# Minibinder designs against a CHC2-type zinc finger protein

The target is a zinc finger CHC2-type domain-containing protein from Planctomycetales.

Target sequence: MMFSMHNRTSQYIDFEQLRREASMEQVLALVGYKPSTTCGAQWRGPCPIHNATSPGSRSLSINLERNVFQCFSCGAKGNQLDLAAALFGLTVYEAARELCRQLGIDPPTK

Starting binder sequence: SEEEAERQRSIRLLRKRILYGDPLEVSREFLDEKLKEIDELVKQSPSLRKEARKSKKQMRKAFKKKEKERKALEAAQ

Predicted starting complex, target first:
């Protein structure tokens, strides 16, 4: 493995750069997310983390400009990398790599 | 194994595509395609069979709700 730097666990993903390259919209698109209500960049809908399925649920709050979410039912919150981690069932560290794979992004590293 | 973990995540994401997707895009054909994808993943990782059965049951139940929503949206046109 003398030439594959990106396969080593000792490499650190540049999370700040990844947040600029992978948007909240792209993460939500991995599950085809349809919000219940929208007001500009502010979305509300069912939470895919605690598996809320009511069509009118508004427990998940998403702001697409700030790239943040919060579920008022299960308490999950964070940026789009935290959402990806929750959707994948991974740590945020592992989810950053998986998100790059899913989106076809060359992982930004430090 | 890493491949088995990836297949498990894929099953969970496919389920969420049905559960949270746009009613106008989640057609019967879309559902059947995703169910077939789950069956293929189980063939490659038979240990996932129990989770796949649960996921497919949840997907079919969610699809009935989506079907009602789609018909209501189409009737409003």
């Amino acid at each position: 493995m003398m030439f594959s730097m990106h396969n080593r666990t000792s490499q650190y993903i540049d999370f700040e750069q990844l947040r600029r390259e992978a948007s909240m919209e792209q993460v939500l698109a991995l599950v085809g997310y349809k919000p219940s209500t929208t007001c500009g960049a502010q979305w509300r809908g069912p939470c895919p983390i605690h598996n809320a399925t009511s069509p009118g649920s508004r427990s998940l709050s998403i702001n697409l400009e700030r790239n943040v979410f919060q579920c008022f039912s299960c308490g999950a919150k964070g940026n789009q990398l935290d959402l990806a981690a929750a959707l994948f069932g991974l740590t945020v560290y592992e989810a950053a790599r998986e998100l790059c794979r899913q989106l076809g992004i060359d992982p930004p590293t430090k | 194994s890493e491949e088995e973990a990836e297949r498990q995540r894929s099953i969970r994401l496919l389920r969420k595509r049905i559960l949270y997707g746009d009613p106008l895009e989640v057609s019967r054909e879309f559902l059947d395609e995703k169910l077939k994808e789950i069956d293929e993943l189980v063939k490659q990782s038979p240990s996932l069979r129990k989770e796949a059965r649960k996921s497919k049951k949840q997907m079919r139940k969610a699809f009935k709700k989506k079907e009602k929503e789609r018909k209501a949206l189409e009737a409003a046109q």

All structures and binding outcomes here are computed predictions, not measurements.

## Helix 1 and the adjoining loop

If R9H and G21A are introduced into the starting binder, binding is predicted to weaken sharply. Binder R9 lies against target F88 and L90 and forms a salt bridge with E98, while G21 grazes target V31, G32 and K34. The variant has no reliable pose. Histidine may miss the salt bridge, or alanine may crowd the loop.

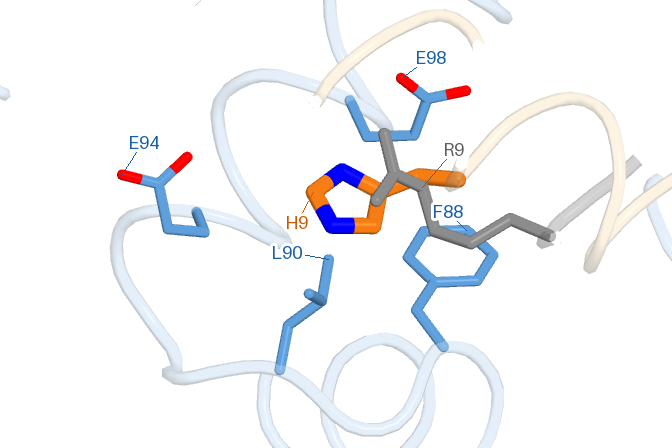
R9H beside target F88, L90 and E98, with the old side chain in gray, the new in orange and target residues in blue. Dashes in these pictures mark polar contacts in a single prediction; the text follows the consensus of the predictions, so the two can differ.

Consider R9I, Y20H and G21A. Relative to the current lead, still the starting binder, predicted affinity is greatly lowered. Binder Y20 nestles among target Y33, P46, C47, P48, N51 and A52, and hydrogen-bonds to the backbone of K34, C47 and A52. Histidine may fill this site poorly, but the design, which docks unreliably, also shares G21A with the previous one.

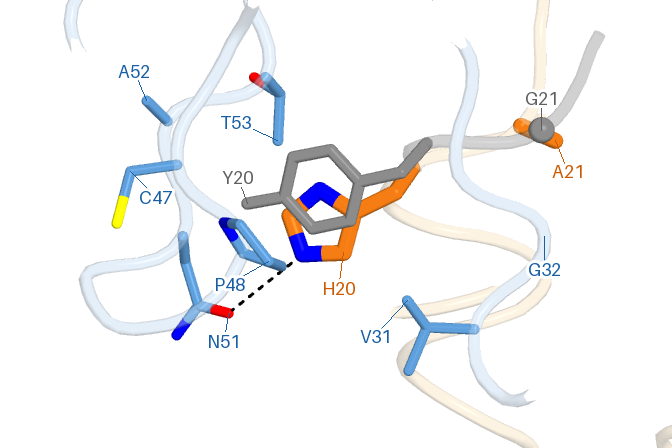
Y20H and G21A near target V31, G32, C47, P48 and A52.

In the model, R9E, L13P and Y20K appear to leave the binder far worse at binding. No dependable complex forms, and each edit is suspect. Glutamate would repel target E98, proline would disrupt helix 1 where L13 meets target F88, and lysine replaces a snug ring with a flexible, charged chain.

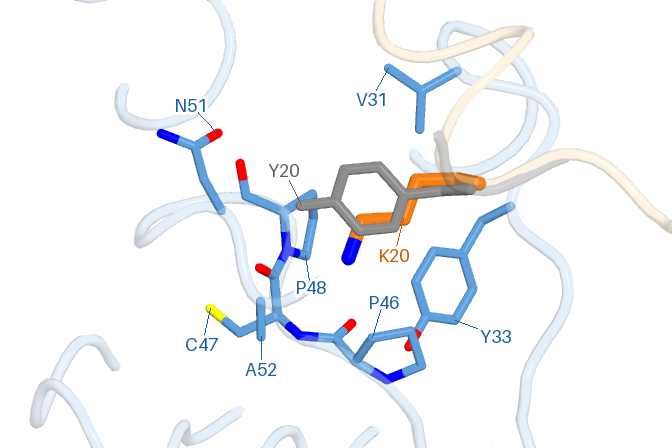
Y20K laid onto the earlier pose, among target Y33, P46, C47 and P48.

Predicted binding, given Y20F, D22N and R70K, drops steeply. Phenylalanine lacks the hydroxyl of Y20, and asparagine removes the negative charge lying against target K34. Binder R70 has no steady target contact, so the loop edits are the likelier reasons that the pose becomes uncertain.

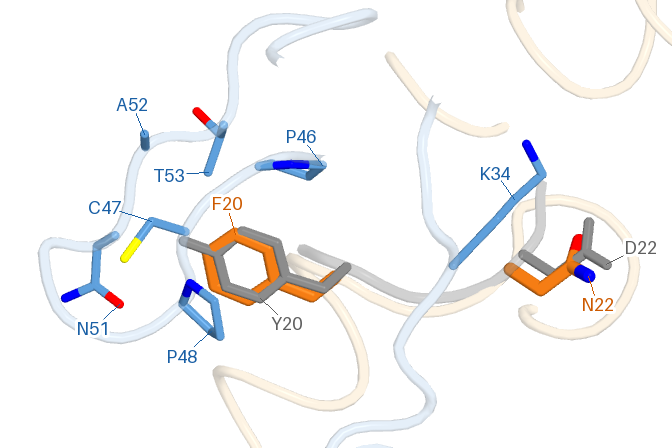
Y20F and D22N beside target K34, P46, C47 and A52.

## The helix 1 face against target L87 and F88

With L13V alone, modelled binding goes down a long way. Binder L13 rests on target F88, and the variant finds no convincing pose. Valine is also hydrophobic, but it is shorter and less suited to a helix, so reach and shape probably matter here.

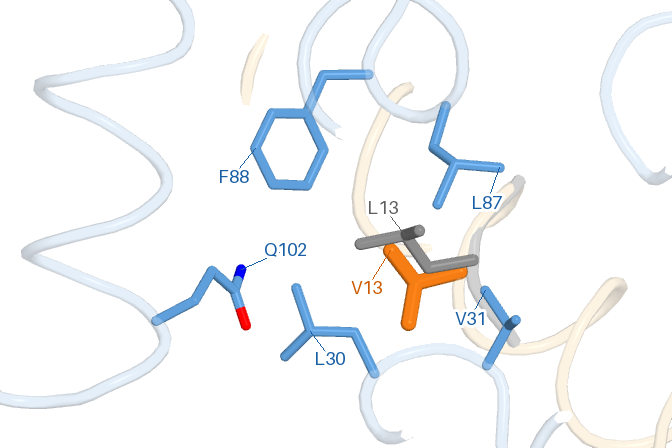
L13V laid onto the earlier pose, near target V31, L87 and F88.

If K16N and Y20F are introduced, binding is expected to weaken greatly. Binder K16 lies along target V31 and L87 and hydrogen-bonds to N51 and the P48 backbone. Asparagine offers less nonpolar surface and Y20 again loses its hydroxyl, and either could explain why the binder no longer docks reliably.

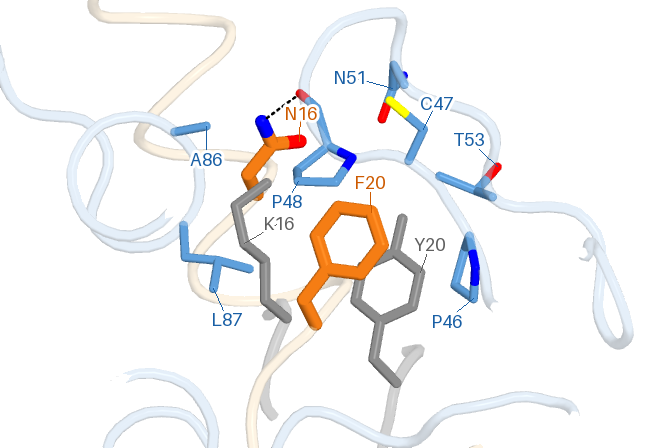
K16N and Y20F near target P46, P48, N51 and L87.

Consider L13D. Predicted affinity falls far below that of the current lead. A short, charged side chain replaces the leucine against target F88, and no trustworthy pose remains. Together with L13V, this suggests that the position needs a hydrophobic side chain of sufficient length.

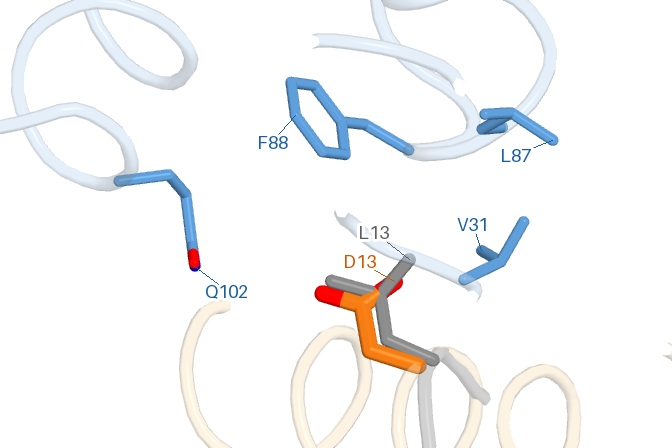
L13D laid onto the earlier pose, near target V31, L87 and F88.

## Around the binder loop

In the model, the binder edits L19Q, K34I and K57R appear to improve binding. At the end of helix 1, L19 rests on target T53, whereas Q19 only brushes N51. Binder positions 34 and 57, in helices 2 and 3, make no steady target contact before or after. Binder R17 gains a hydrogen bond to the target L30 backbone, which may help, though no single edit can be credited. This design becomes the current lead.

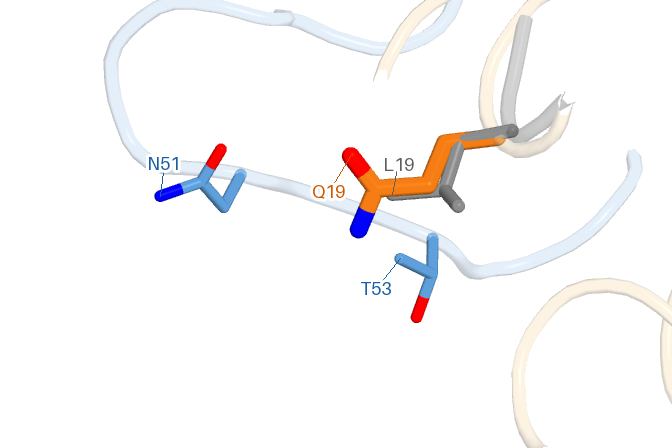
L19Q beside target N51 and T53.

Predicted binding, given R17K, D22Y and E69M, drops sharply, and the pose becomes unreliable. In the current lead, binder R17 covers target V31 and bonds to the L30 backbone, D22 forms a salt bridge with target K34, and E69 in helix 3 touches target P55. Lysine may not reproduce arginine's hydrogen bonding, and tyrosine cannot form the salt bridge.

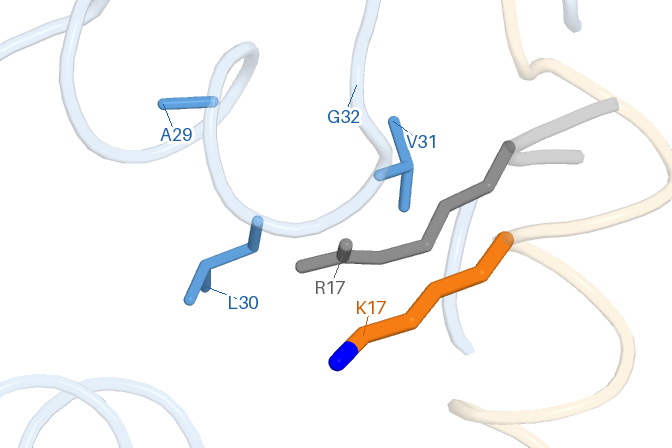
R17K beside target A29, L30, V31 and G32.

With D22P, expected binding goes down heavily. Proline removes the charge that pairs with target K34 and constrains the loop backbone. Either effect could account for the lack of a credible pose.

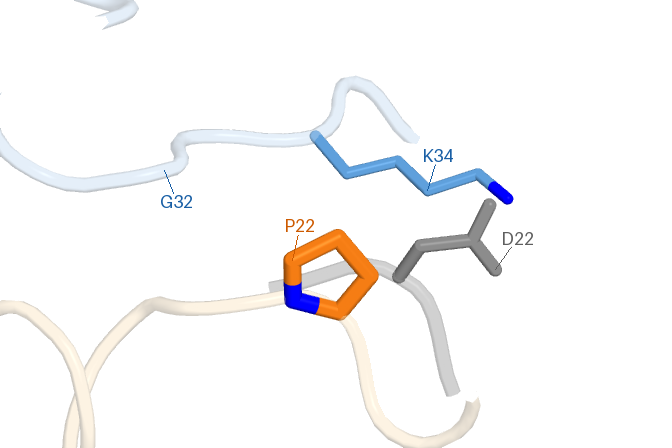
D22P near target G32 and K34.

If Y20Q is introduced, binding is predicted to weaken severely, with no settled pose. Glutamine can make hydrogen bonds, but it has no ring to lay against target Y33, P46 and P48. This single edit suggests that polarity alone cannot replace the tyrosine.

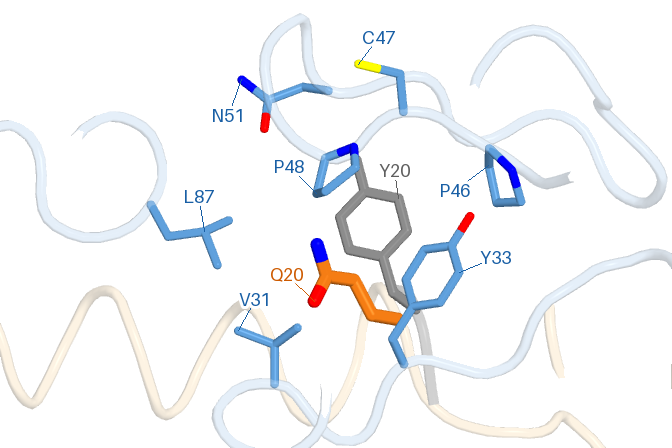
Y20Q laid onto the earlier pose, among target Y33, P46, C47 and P48.

## Helix 1, the loop and the helix 3 edge

Consider K16L. Relative to the current lead, predicted affinity is raised. Leucine keeps the contacts with target V31 and L87 while giving up the hydrogen bonds to P48 and N51. Nearby, binder R12 gains hydrogen bonds to the backbone of target A86 and L87, and binder R9 shifts off F88 and against E98. The patch seems to suit a hydrophobic side chain better than a charged one. This design is now the current lead.

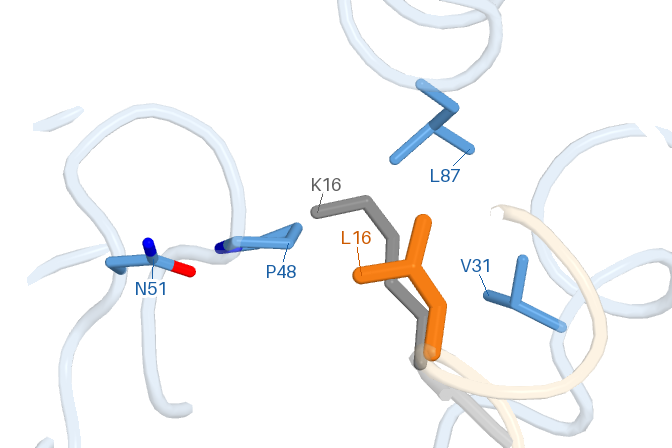
K16L among target V31, P48, N51 and L87.

In the model, E6Y and E69Y appear to leave the binder no better or worse at binding. Y6 still lies against target R101 but loses the salt bridge that E6 makes. Y69 rests on target P55 and G56, where E69 only skims P55. The changes may offset each other, or both may matter little. Neither edit is kept.

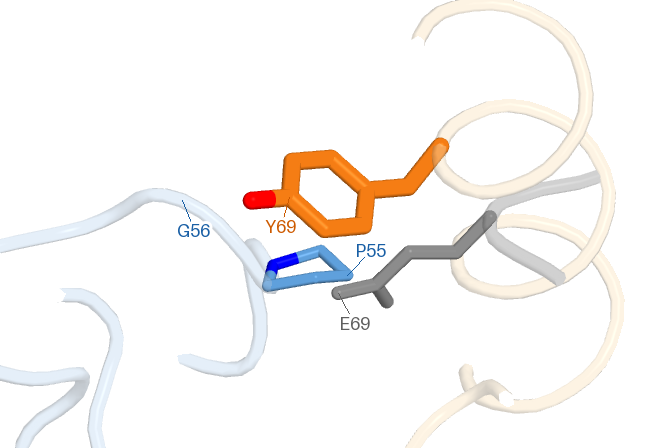
E69Y beside target P55 and G56.

Predicted binding, given G21V, drops a long way. Binder G21 passes close to target V31, G32 and K34, and with valine no reliable complex emerges. The loop probably needs glycine's small size or backbone freedom, which would also fit both G21A designs.

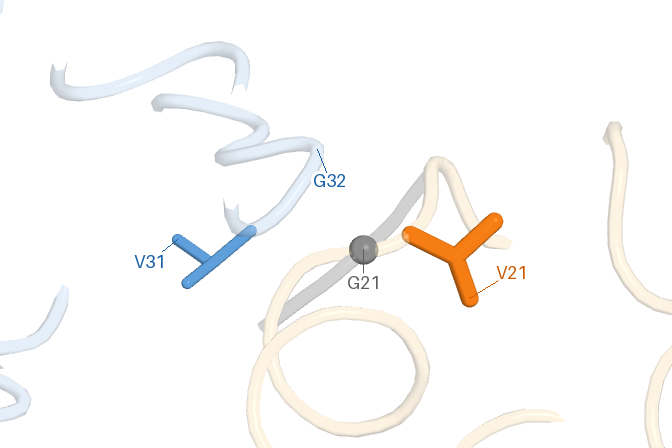
G21V laid onto the earlier pose, next to target V31 and G32.

With R12Q and E69F, modelled binding goes down. Binder R12 lies across target L87 and F88 and bonds to the A86 and L87 backbone, whereas Q12 only grazes F88. Binder R17 also loses a hydrogen bond to the target A29 backbone. F69 does settle on target P55, so losing the arginine is the likelier cause, though it is not tested alone.

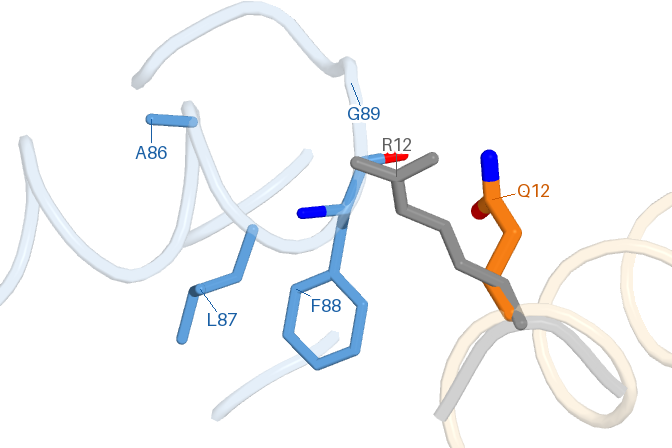
R12Q beside target A86, L87, F88 and G89.

If R17I, Y20I and D22E are introduced, binding is expected to weaken drastically. The isoleucines lack both R17's hydrogen-bonding group, which reaches target A29 and L30, and Y20's ring. Glutamate keeps the charge facing target K34 but extends it farther. With no dependable pose, these effects cannot be separated.

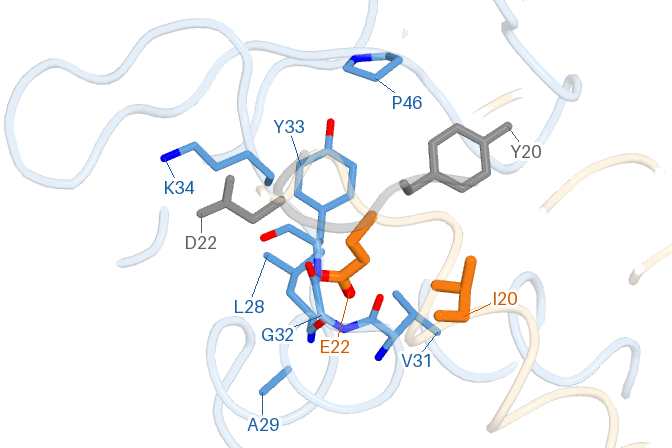
Y20I and D22E laid onto the earlier pose, near target V31, Y33, K34 and P46.

Consider E6R and Y20L. Predicted affinity is greatly lowered. R6 turns the salt bridge with target R101 into a meeting of like charges. L20 touches target V31, Y33, P48 and A52, but loses P46, C47 and the hydrogen bonds to the K34 and A52 backbone. Binder R17 also loses its bond to target A29. Both edits plausibly contribute.

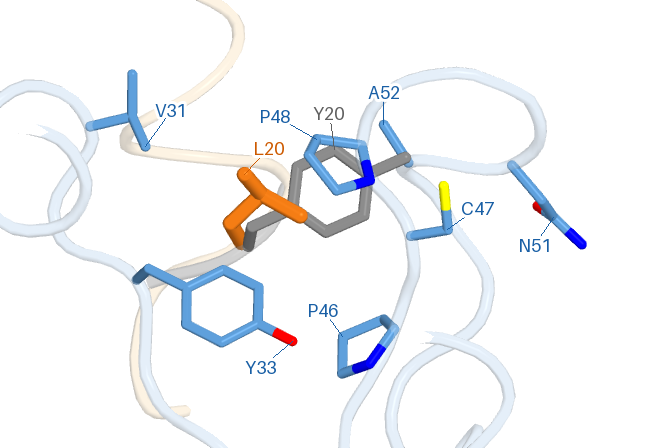
Y20L among target V31, Y33, P48 and A52.

In the model, R9L and K65Q appear to leave the binder better at binding. Binder R9 touches target L90 and pairs with E98, but also sits near the positive R101. L9 gives up L90 and the salt bridge, avoids that repulsion, and packs against F88 and E98. In helix 3, K65 grazes target T53, while Q65 rests on P55. Either edit may drive the gain, and both are kept. The earlier designs with histidine, isoleucine or glutamate at position 9 all carry other suspect edits, so they do not show that arginine is required.

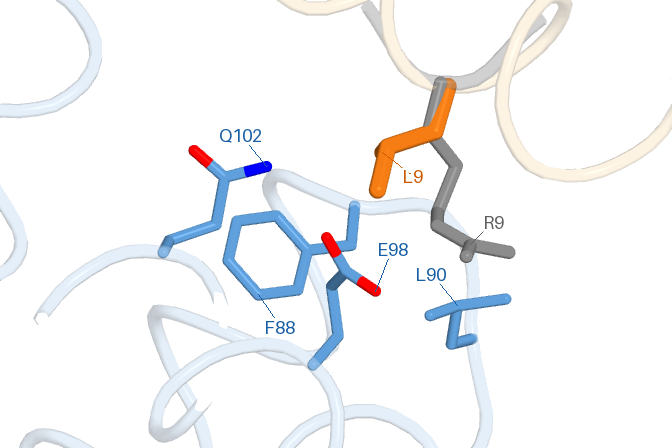
R9L among target F88, L90, E98 and Q102.

## The resulting complex

The best design overall carries R9L, K16L, L19Q, K34I, K57R and K65Q. It is predicted to bind far better than the starting binder, with a confidently modelled interface.

Final binder sequence: SEEEAERQLSIRLLRLRIQYGDPLEVSREFLDEILKEIDELVKQSPSLRKEARKSKRQMRKAFKQKEKERKALEAAQ

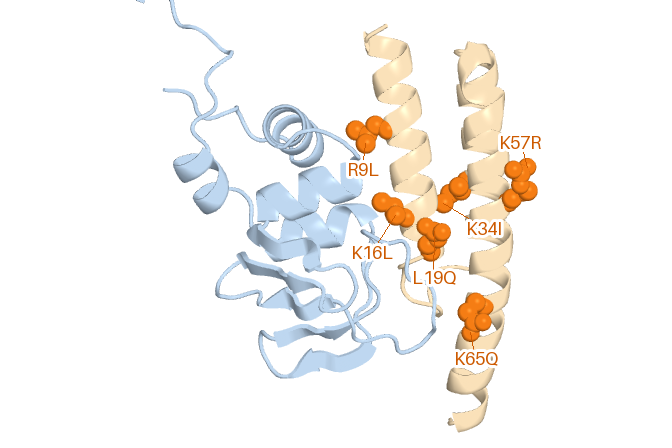
The whole final complex, with the target in pale blue, the binder in pale orange and side chains that differ from the start as orange spheres.

## What this target wants

The predictions favor a hydrophobic helix 1 face, with binder L9 and L13 on target F88 and L16 on target V31 and L87. The evidence is most direct at positions 13 and 16. Binder R12 and R17 flank this face and hydrogen-bond to the target backbone at A86 to F88 and at A29 and L30, respectively. Both look worth keeping, although neither is edited alone.

In the loop, the predictions favor Y20 against target Y33 and P46 to P48, glycine at 21, and D22 paired with target K34. Every design that replaces one of these three fares far worse. Binder Q65 and E69 touch target P55 at the edge, where position 69 seems more tolerant.

The predictions argue against a short or charged residue at binder position 13, any replacement for Y20 tried here, added bulk at 21 and proline at 22. More tentatively, they also disfavor positive charge near target R101.